# Reading a minibinder interface, substitution by substitution

The target is a ribbon-helix-helix CopG domain-containing protein from Megamonas.

Target sequence: MGQISINLTDNDKLALKKEAKKQKKSLSEFCRERILNSHKQIPSEKSTDFIHSADIDKKLTTLNKNLIVLFNEIKELQQNQLEMRKQIYYNSSYLYFLTHELFADNPEIAYEIDEKIKNLNFNYDNSSTDKNIK

Starting minibinder: SKSKAEQLAEILSRELERKGFSEEIIREAAAKIREVKGDDPNEAFRAALDFLFENKDKIPSSEDRKAFLEAIIDSHARLLSQ

The predicted pose of the binder on its target:
Amino acid sequence: MGQISINLTDNDKLALKKEAKKQKKSLSEFCRERILNSHKQIPSEKSTDFIHSADIDKKLTTLNKNLIVLFNEIKELQQNQLEMRKQIYYNSSYLYFLTHELFADNPEIAYEIDEKIKNLNFNYDNSSTDKNIK
Amino acid sequence: SKSKAEQLAEILSRELERKGFSEEIIREAAAKIREVKGDDPNEAFRAALDFLFENKDKIPSSEDRKAFLEAIIDSHARLLSQ
């Protein structure tokens, strides 16, 4: 996955958009160039010499170590998410199966229980991650 | 600290009491839930469902079985929201 997500204030986003538009670039292209060229913000003659210093090599080594830690954390989160999805699927399937066995002679009751379950899951998702209000 | 099975048994017992179920059936349901080994609230939830299914003959009214099942669902949701 070659995508990075960054949270910005509205003012920061507007400033970046203005600068990208002035240079006739998409916001993504401008941000990529700025990040990849950040070492060139110092006067060119002196900054060229500084950029090739041992400090840059040390910063790159530190970045690489941090990326390895981040990749390991992401892998663990993906495994935890997979396990959570299996538990949700199993619980939902088990509950559905037992509900319809318990109320085989009363399908309207089974439907009422199914609606209750849907409403609980819907309210939980909306309460935790409600993006429609923002 | 209380296990997730003990917490569910307590929450469910209060819900069943409020709904008017007999003290005997409440004790039996709580005992079934407390048999759960480990600290997995989903395993406790499944034990409560197993109890209702295995003992449906003790709750002959479809309305009472519905109320019991709703109490299990509500108690599990409450436990997870803590």

All structures and binding outcomes here are computed predictions, not laboratory measurements.

## The binder's third and fourth helices

Q: The starting design is our template, the best design so far. What does L49→H do in the binder's helix 3?

A: It ranks far lower, and the template stays. L49 rests against target Y94, L95 and L98, whereas the histidine variant finds no reliable binding pose. A polar ring is probably a poor match for this greasy patch.

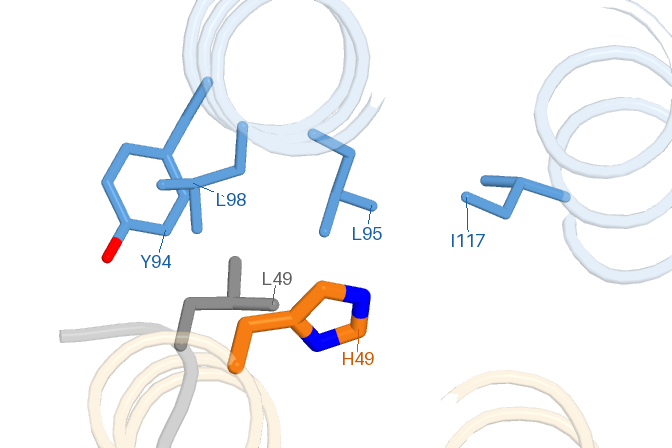
L49→H beside target Y94, L95, L98 and I117, with the old side chain gray, the new one orange and the target's residues blue. Dashes in these pictures mark polar contacts in a single prediction; the description keeps to bonds found in a majority of the models.

Q: How does H76→F, in helix 4, fare?

A: The modelled interface improves, and this becomes the template. H76 only grazes target N91, while F76 packs against target L120, plausibly burying more nonpolar surface. Binder N42 also shifts its packing from target N91 to Q87.

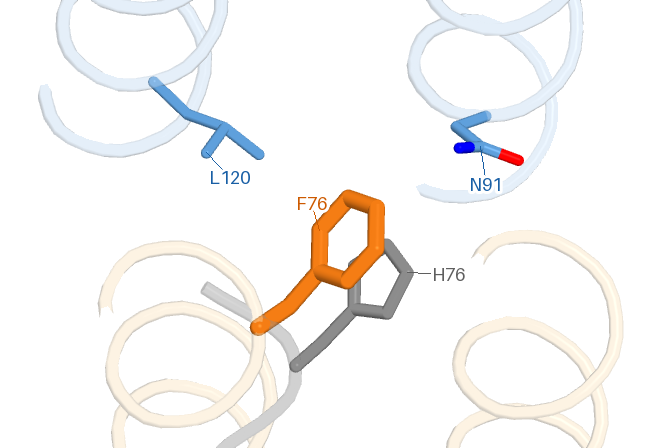
H76→F with target N91 and L120.

Q: What happens when L49→I is paired with K66→R?

A: The pair ranks far lower and is dropped. In the template, L49 covers its hydrophobic patch, and K66 lies along target F103 and I109 while forming a salt bridge with E112. The variant has no dependable pose. Both substitutions preserve chemical character, so shape may matter, but this step cannot separate their effects.

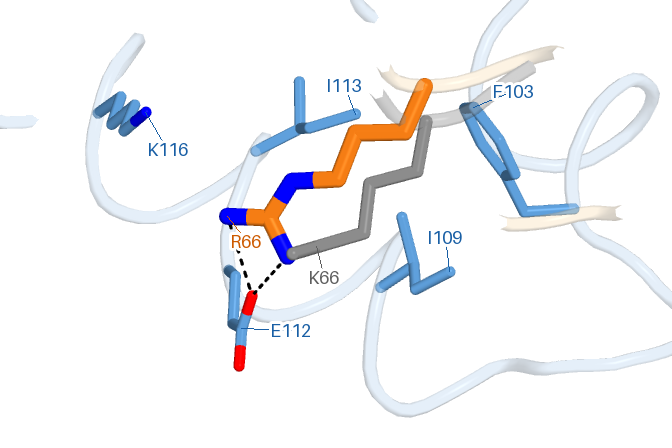
K66→R with target F103, I109, E112, I113 and K116.

Q: What follows from E63→K, a charge reversal in helix 4?

A: The ranking is essentially unchanged, so the template stands. E63 just brushes target I109, and K63 makes no lasting contact. Charge seems to matter little at this peripheral position.

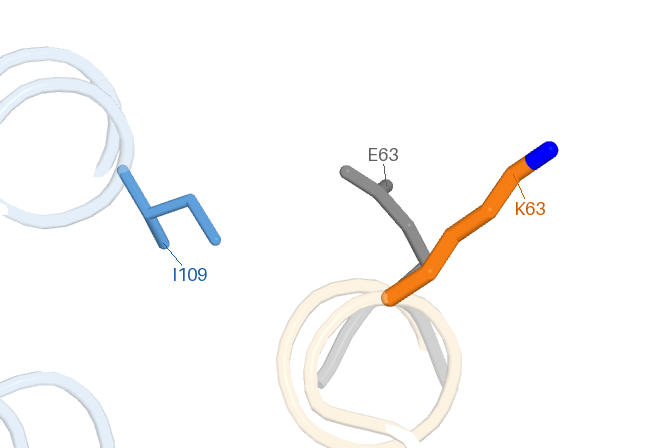
E63→K near target I109.

Q: How do L49→Y and L69→I work together?

A: The modelled interface deteriorates, and neither is kept. Y49 retains target L95 and L98, leaves Y94, reaches I117 and hydrogen-bonds to T99. I69 keeps the leucine's contact with target I113 and adds F103.

Despite these and other gains, binder N42 loses its hold on target Q87 and N91, and binder F45 leaves N91. The pair may shift the binder enough to loosen that end of helix 3.

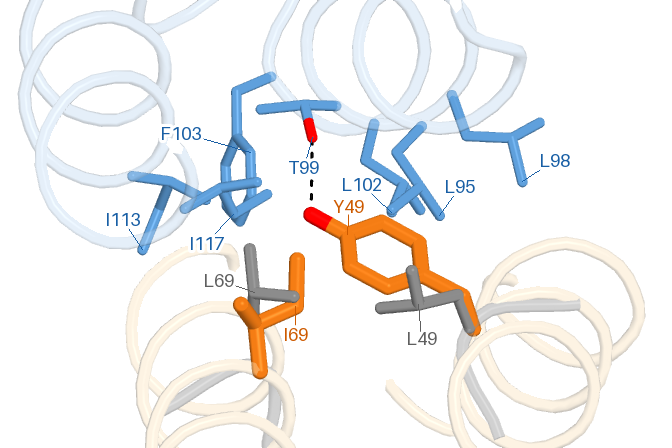
L49→Y and L69→I, with the old binder laid onto the new pose, among target L95, L98, T99, F103, I113 and I117.

Q: What about L49→I together with R65→H?

A: This ranks lower, and the template holds. I49 touches target Y94 and L95 but misses L98. H65 adds target L102 to the arginine's contact with F103, while binder S62 loses its hydrogen bond to target N106.

Isoleucine branches close to the backbone, which may limit its reach, though either substitution could cause the decline. A pose survives here, so I49 does not always abolish one.

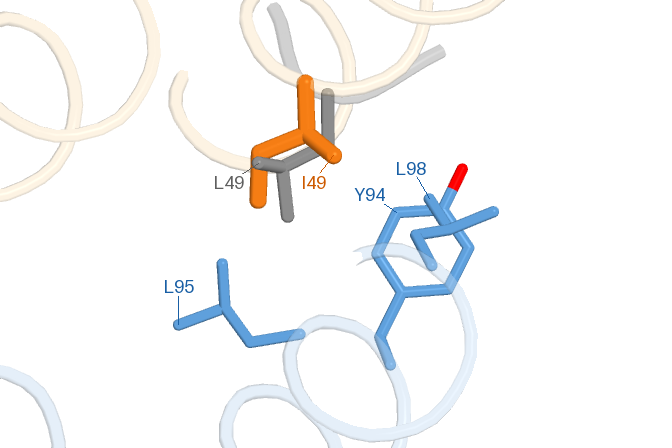
L49→I with target Y94, L95 and L98.

## Around target E101, L102, F103 and E112

Q: What comes of combining E63→R and K66→E?

A: The design ranks far lower and is set aside. No convincing pose remains. Position 63 hardly touches the target and has already tolerated a positive charge, so suspicion falls on E66, which would face target E112 with a like charge in place of a salt bridge. That remains an inference, since the substitutions come together.

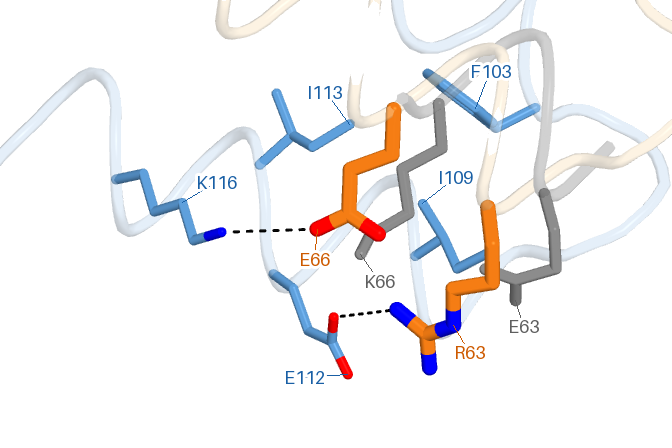
K66→E and E63→R with target F103, I109, E112, I113 and K116.

Q: Where does F53→L, in helix 3, leave the design?

A: It ranks higher and becomes the template. F53 lies against target F97, L98 and E101, while L53 keeps only L98. Binder K56 gains a salt bridge to target E101, although binder S62 loses its bond to N106. Removing the rigid ring may give those opposite charges room to meet.

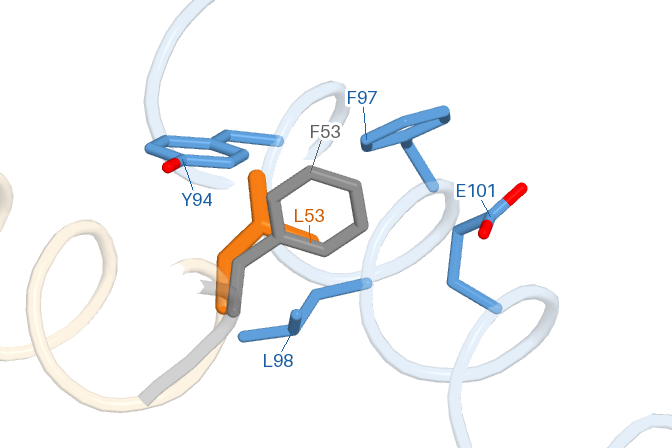
F53→L with target Y94, F97, L98 and E101.

Q: What is the effect of R65→F in helix 4?

A: The modelled interface deteriorates sharply, so R65 stays. The arginine packs against target F103, and with phenylalanine the binder has no trustworthy pose. A flexible, charged side chain may suit this spot better than a ring. That would also fit the earlier histidine variant, though the contacts do not establish the cause.

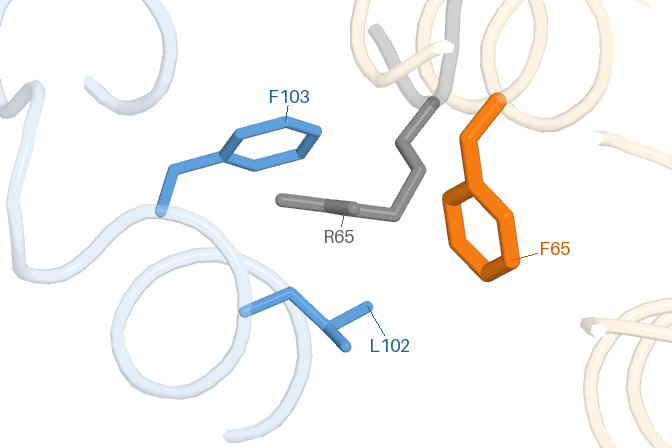
R65→F beside target L102 and F103.

## The binder's periphery and helix 3

Q: What does S1→M do at the binder's N-terminus?

A: The design ranks about level, and the template is retained. Neither residue makes steady contact with the target, so the larger side chain presumably has nothing to grip.

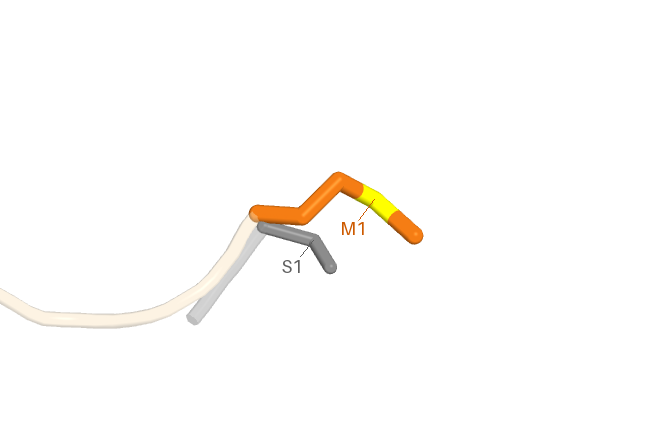
S1→M, with no target residue close enough to draw.

Q: How does the design respond to L52→F?

A: It ranks far lower, and L52 is kept. Both side chains touch target L102, so the visible differences lie elsewhere. Binder N42 loses the packing and hydrogen bond it has with target Y124 in this template, and binder F45 leaves L95. Binder P41 and L80 instead meet target M84 and I88, respectively. The bulkier ring may force a less favorable seating.

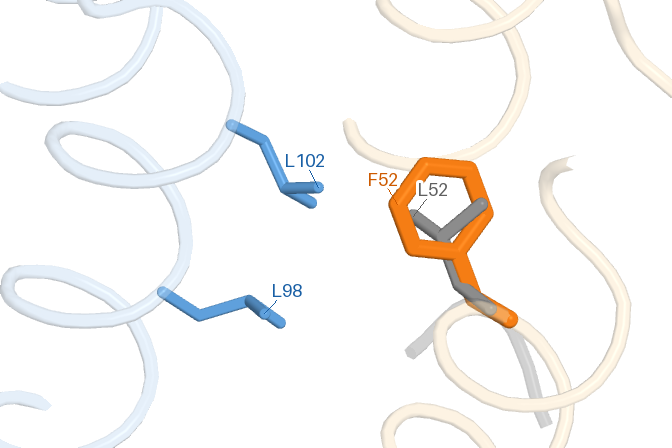
L52→F with target L98 and L102.

Q: What happens with L53→R?

A: The ranking barely moves, and leucine remains. R53 keeps target L98, adds F97 and forms a salt bridge with E101. Binder K56 already pairs with that glutamate in the template, so another partner may add little. Apparently either non-aromatic side chain can serve here.

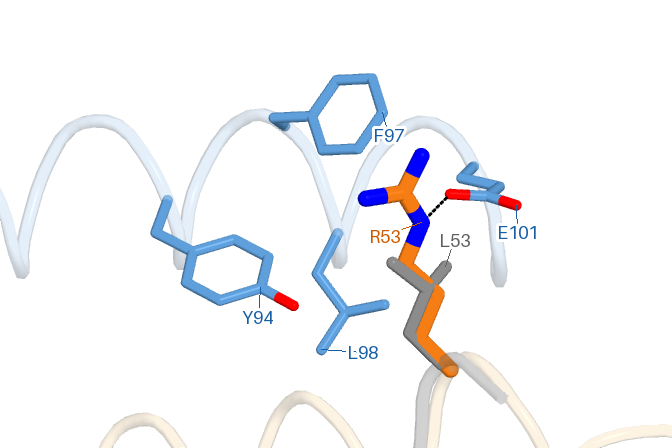
L53→R with target Y94, F97, L98 and E101.

Q: And A30→V, in helix 2?

A: The modelled interface holds steady, and the template is unchanged. Neither alanine nor valine engages the target, and the binder seems to absorb the extra bulk.

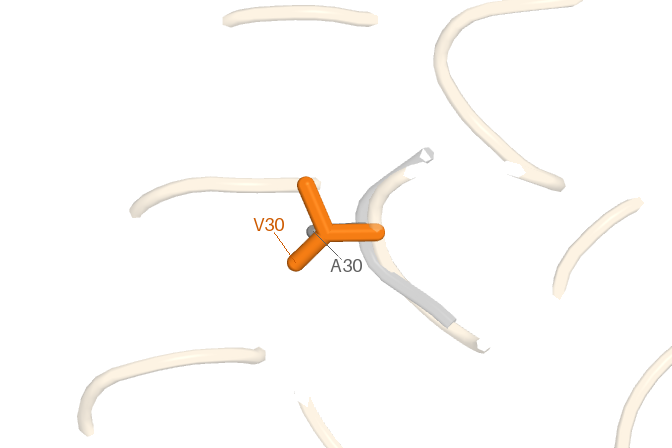
A30→V, with no target residue near enough to show.

## Helix 4 and the target's C-terminal stretch

Q: What do F68→L and I73→L do together in helix 4?

A: The design ranks higher, and both enter the template. Position 68 has no steady target contact before or after. I73 touches target L95, K116 and L120, whereas L73 keeps L95 and turns to I117.

Binder F76 and A77 gain target F122, and binder P41 meets S127. Binder N42 gives up Y124, but a close approach of like charges, binder E70 and target E112, also disappears. Leucine may fit better at 73, or position 68 may adjust the helix from within the binder. Neither can take sole credit.

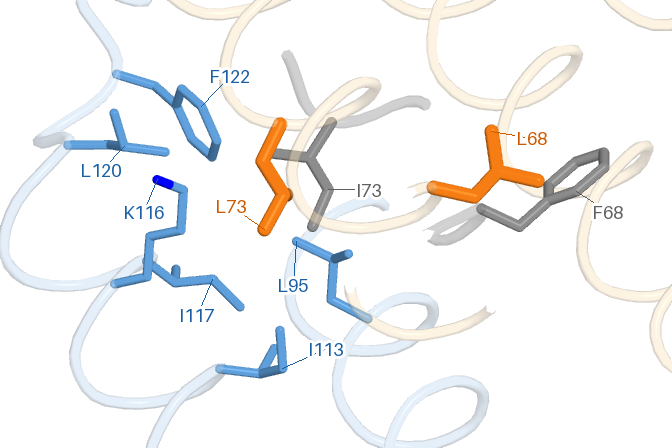
I73→L and F68→L with target L95, I113, K116, I117, L120 and F122.

Q: What results from F76→M?

A: The modelled interface deteriorates markedly, and F76 stays. In this template, its ring packs against target F122 and Y124, while methionine only skims F122. Binder P41 also loses target S127, and binder L80 loses N123 and its backbone hydrogen bond to N126. With histidine also ranking below phenylalanine, this site appears to favor a side chain that is both aromatic and nonpolar.

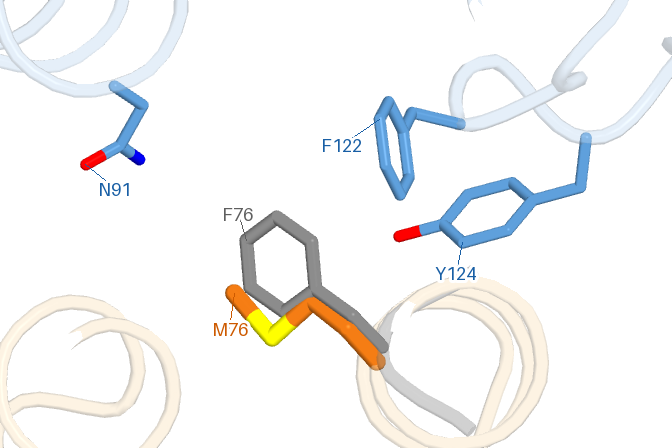
F76→M with target N91, F122 and Y124.

Q: How does L80→F fare near the end of helix 4?

A: It ranks far lower and is discarded. L80 nestles against target F122, N123 and S127 and makes the backbone hydrogen bond to N126. F80 merely brushes N123 and Y124, and binder P41 loses S127. The ring is probably too bulky for this loop to settle around.

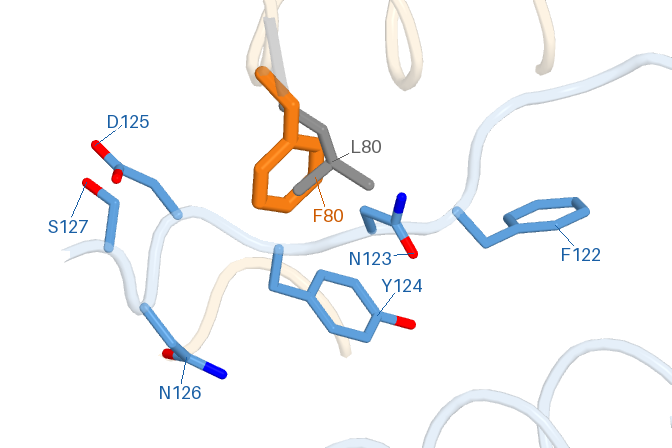
L80→F with target F122, N123, Y124, D125, N126 and S127.

Q: What is the outcome of N42→Q in helix 3 with L69→A in helix 4?

A: The pair ranks far lower, leaving the template in place. N42 touches target Q87 and hydrogen-bonds to N91, and L69 packs against target I113. The variant finds no reliable pose. Glutamine could misplace the amide and alanine could leave a cavity, but their shares cannot be separated.

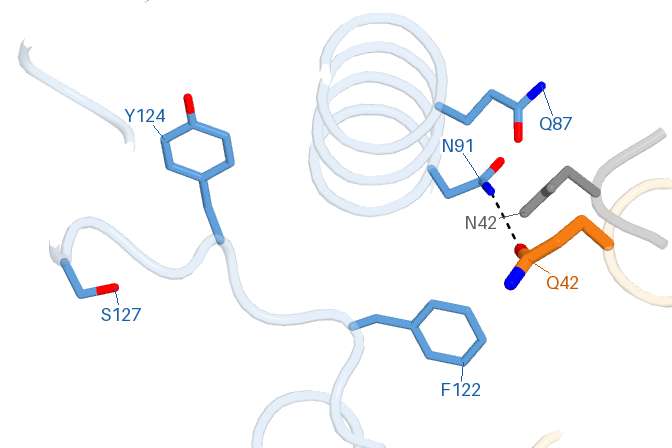
N42→Q with target Q87, N91, F122, Y124 and S127.

## What this target wants

The best design carries H76→F, F53→L, F68→L and I73→L. It ranks far higher than the start, and its interface is predicted with confidence.

Final minibinder: SKSKAEQLAEILSRELERKGFSEEIIREAAAKIREVKGDDPNEAFRAALDFLLENKDKIPSSEDRKALLEAILDSFARLLSQ

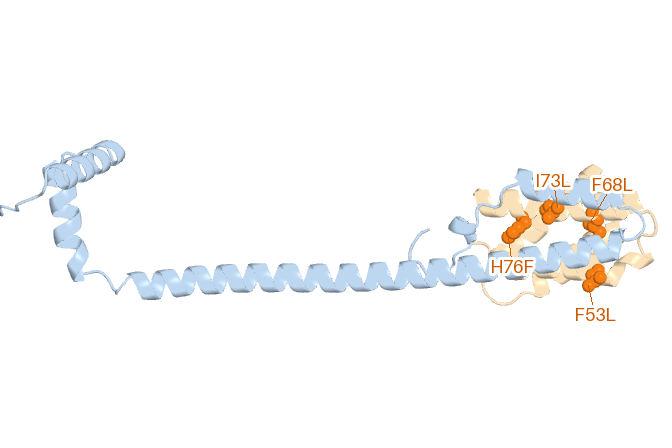
The whole final complex, with the target pale blue, the binder pale orange and the side chains that differ from the start as orange spheres.

The predictions favor a closely fitted hydrophobic center on binder helices 3 and 4. L49 covers target Y94, L95 and L98, L52 meets L102, and L53 meets F97 and L98, where arginine also serves. L69 rests on target I113 and L73 on L95 and I117, though these positions are only varied alongside others. Toward the target's C-terminus, the models prefer a nonpolar aromatic at binder position 76 and leucine at 80.

Polar residues border this center. Binder N42 and R46 hydrogen-bond to target N91, and binder D50 to Y94. Binder K56, K66 and D74 pair with target E101, E112 and K116, respectively, while binder R65 lies against F103.

The predictions argue against histidine at 49, phenylalanine at 52, 65 or 80, methionine at 76 and, less certainly, a negative charge at 66. The substitutions tried alone at 1, 30 and 63 make little difference. Overall, well-fitting side chains are favored over larger ones, and a new contact may count for little if it disturbs the rest of the interface.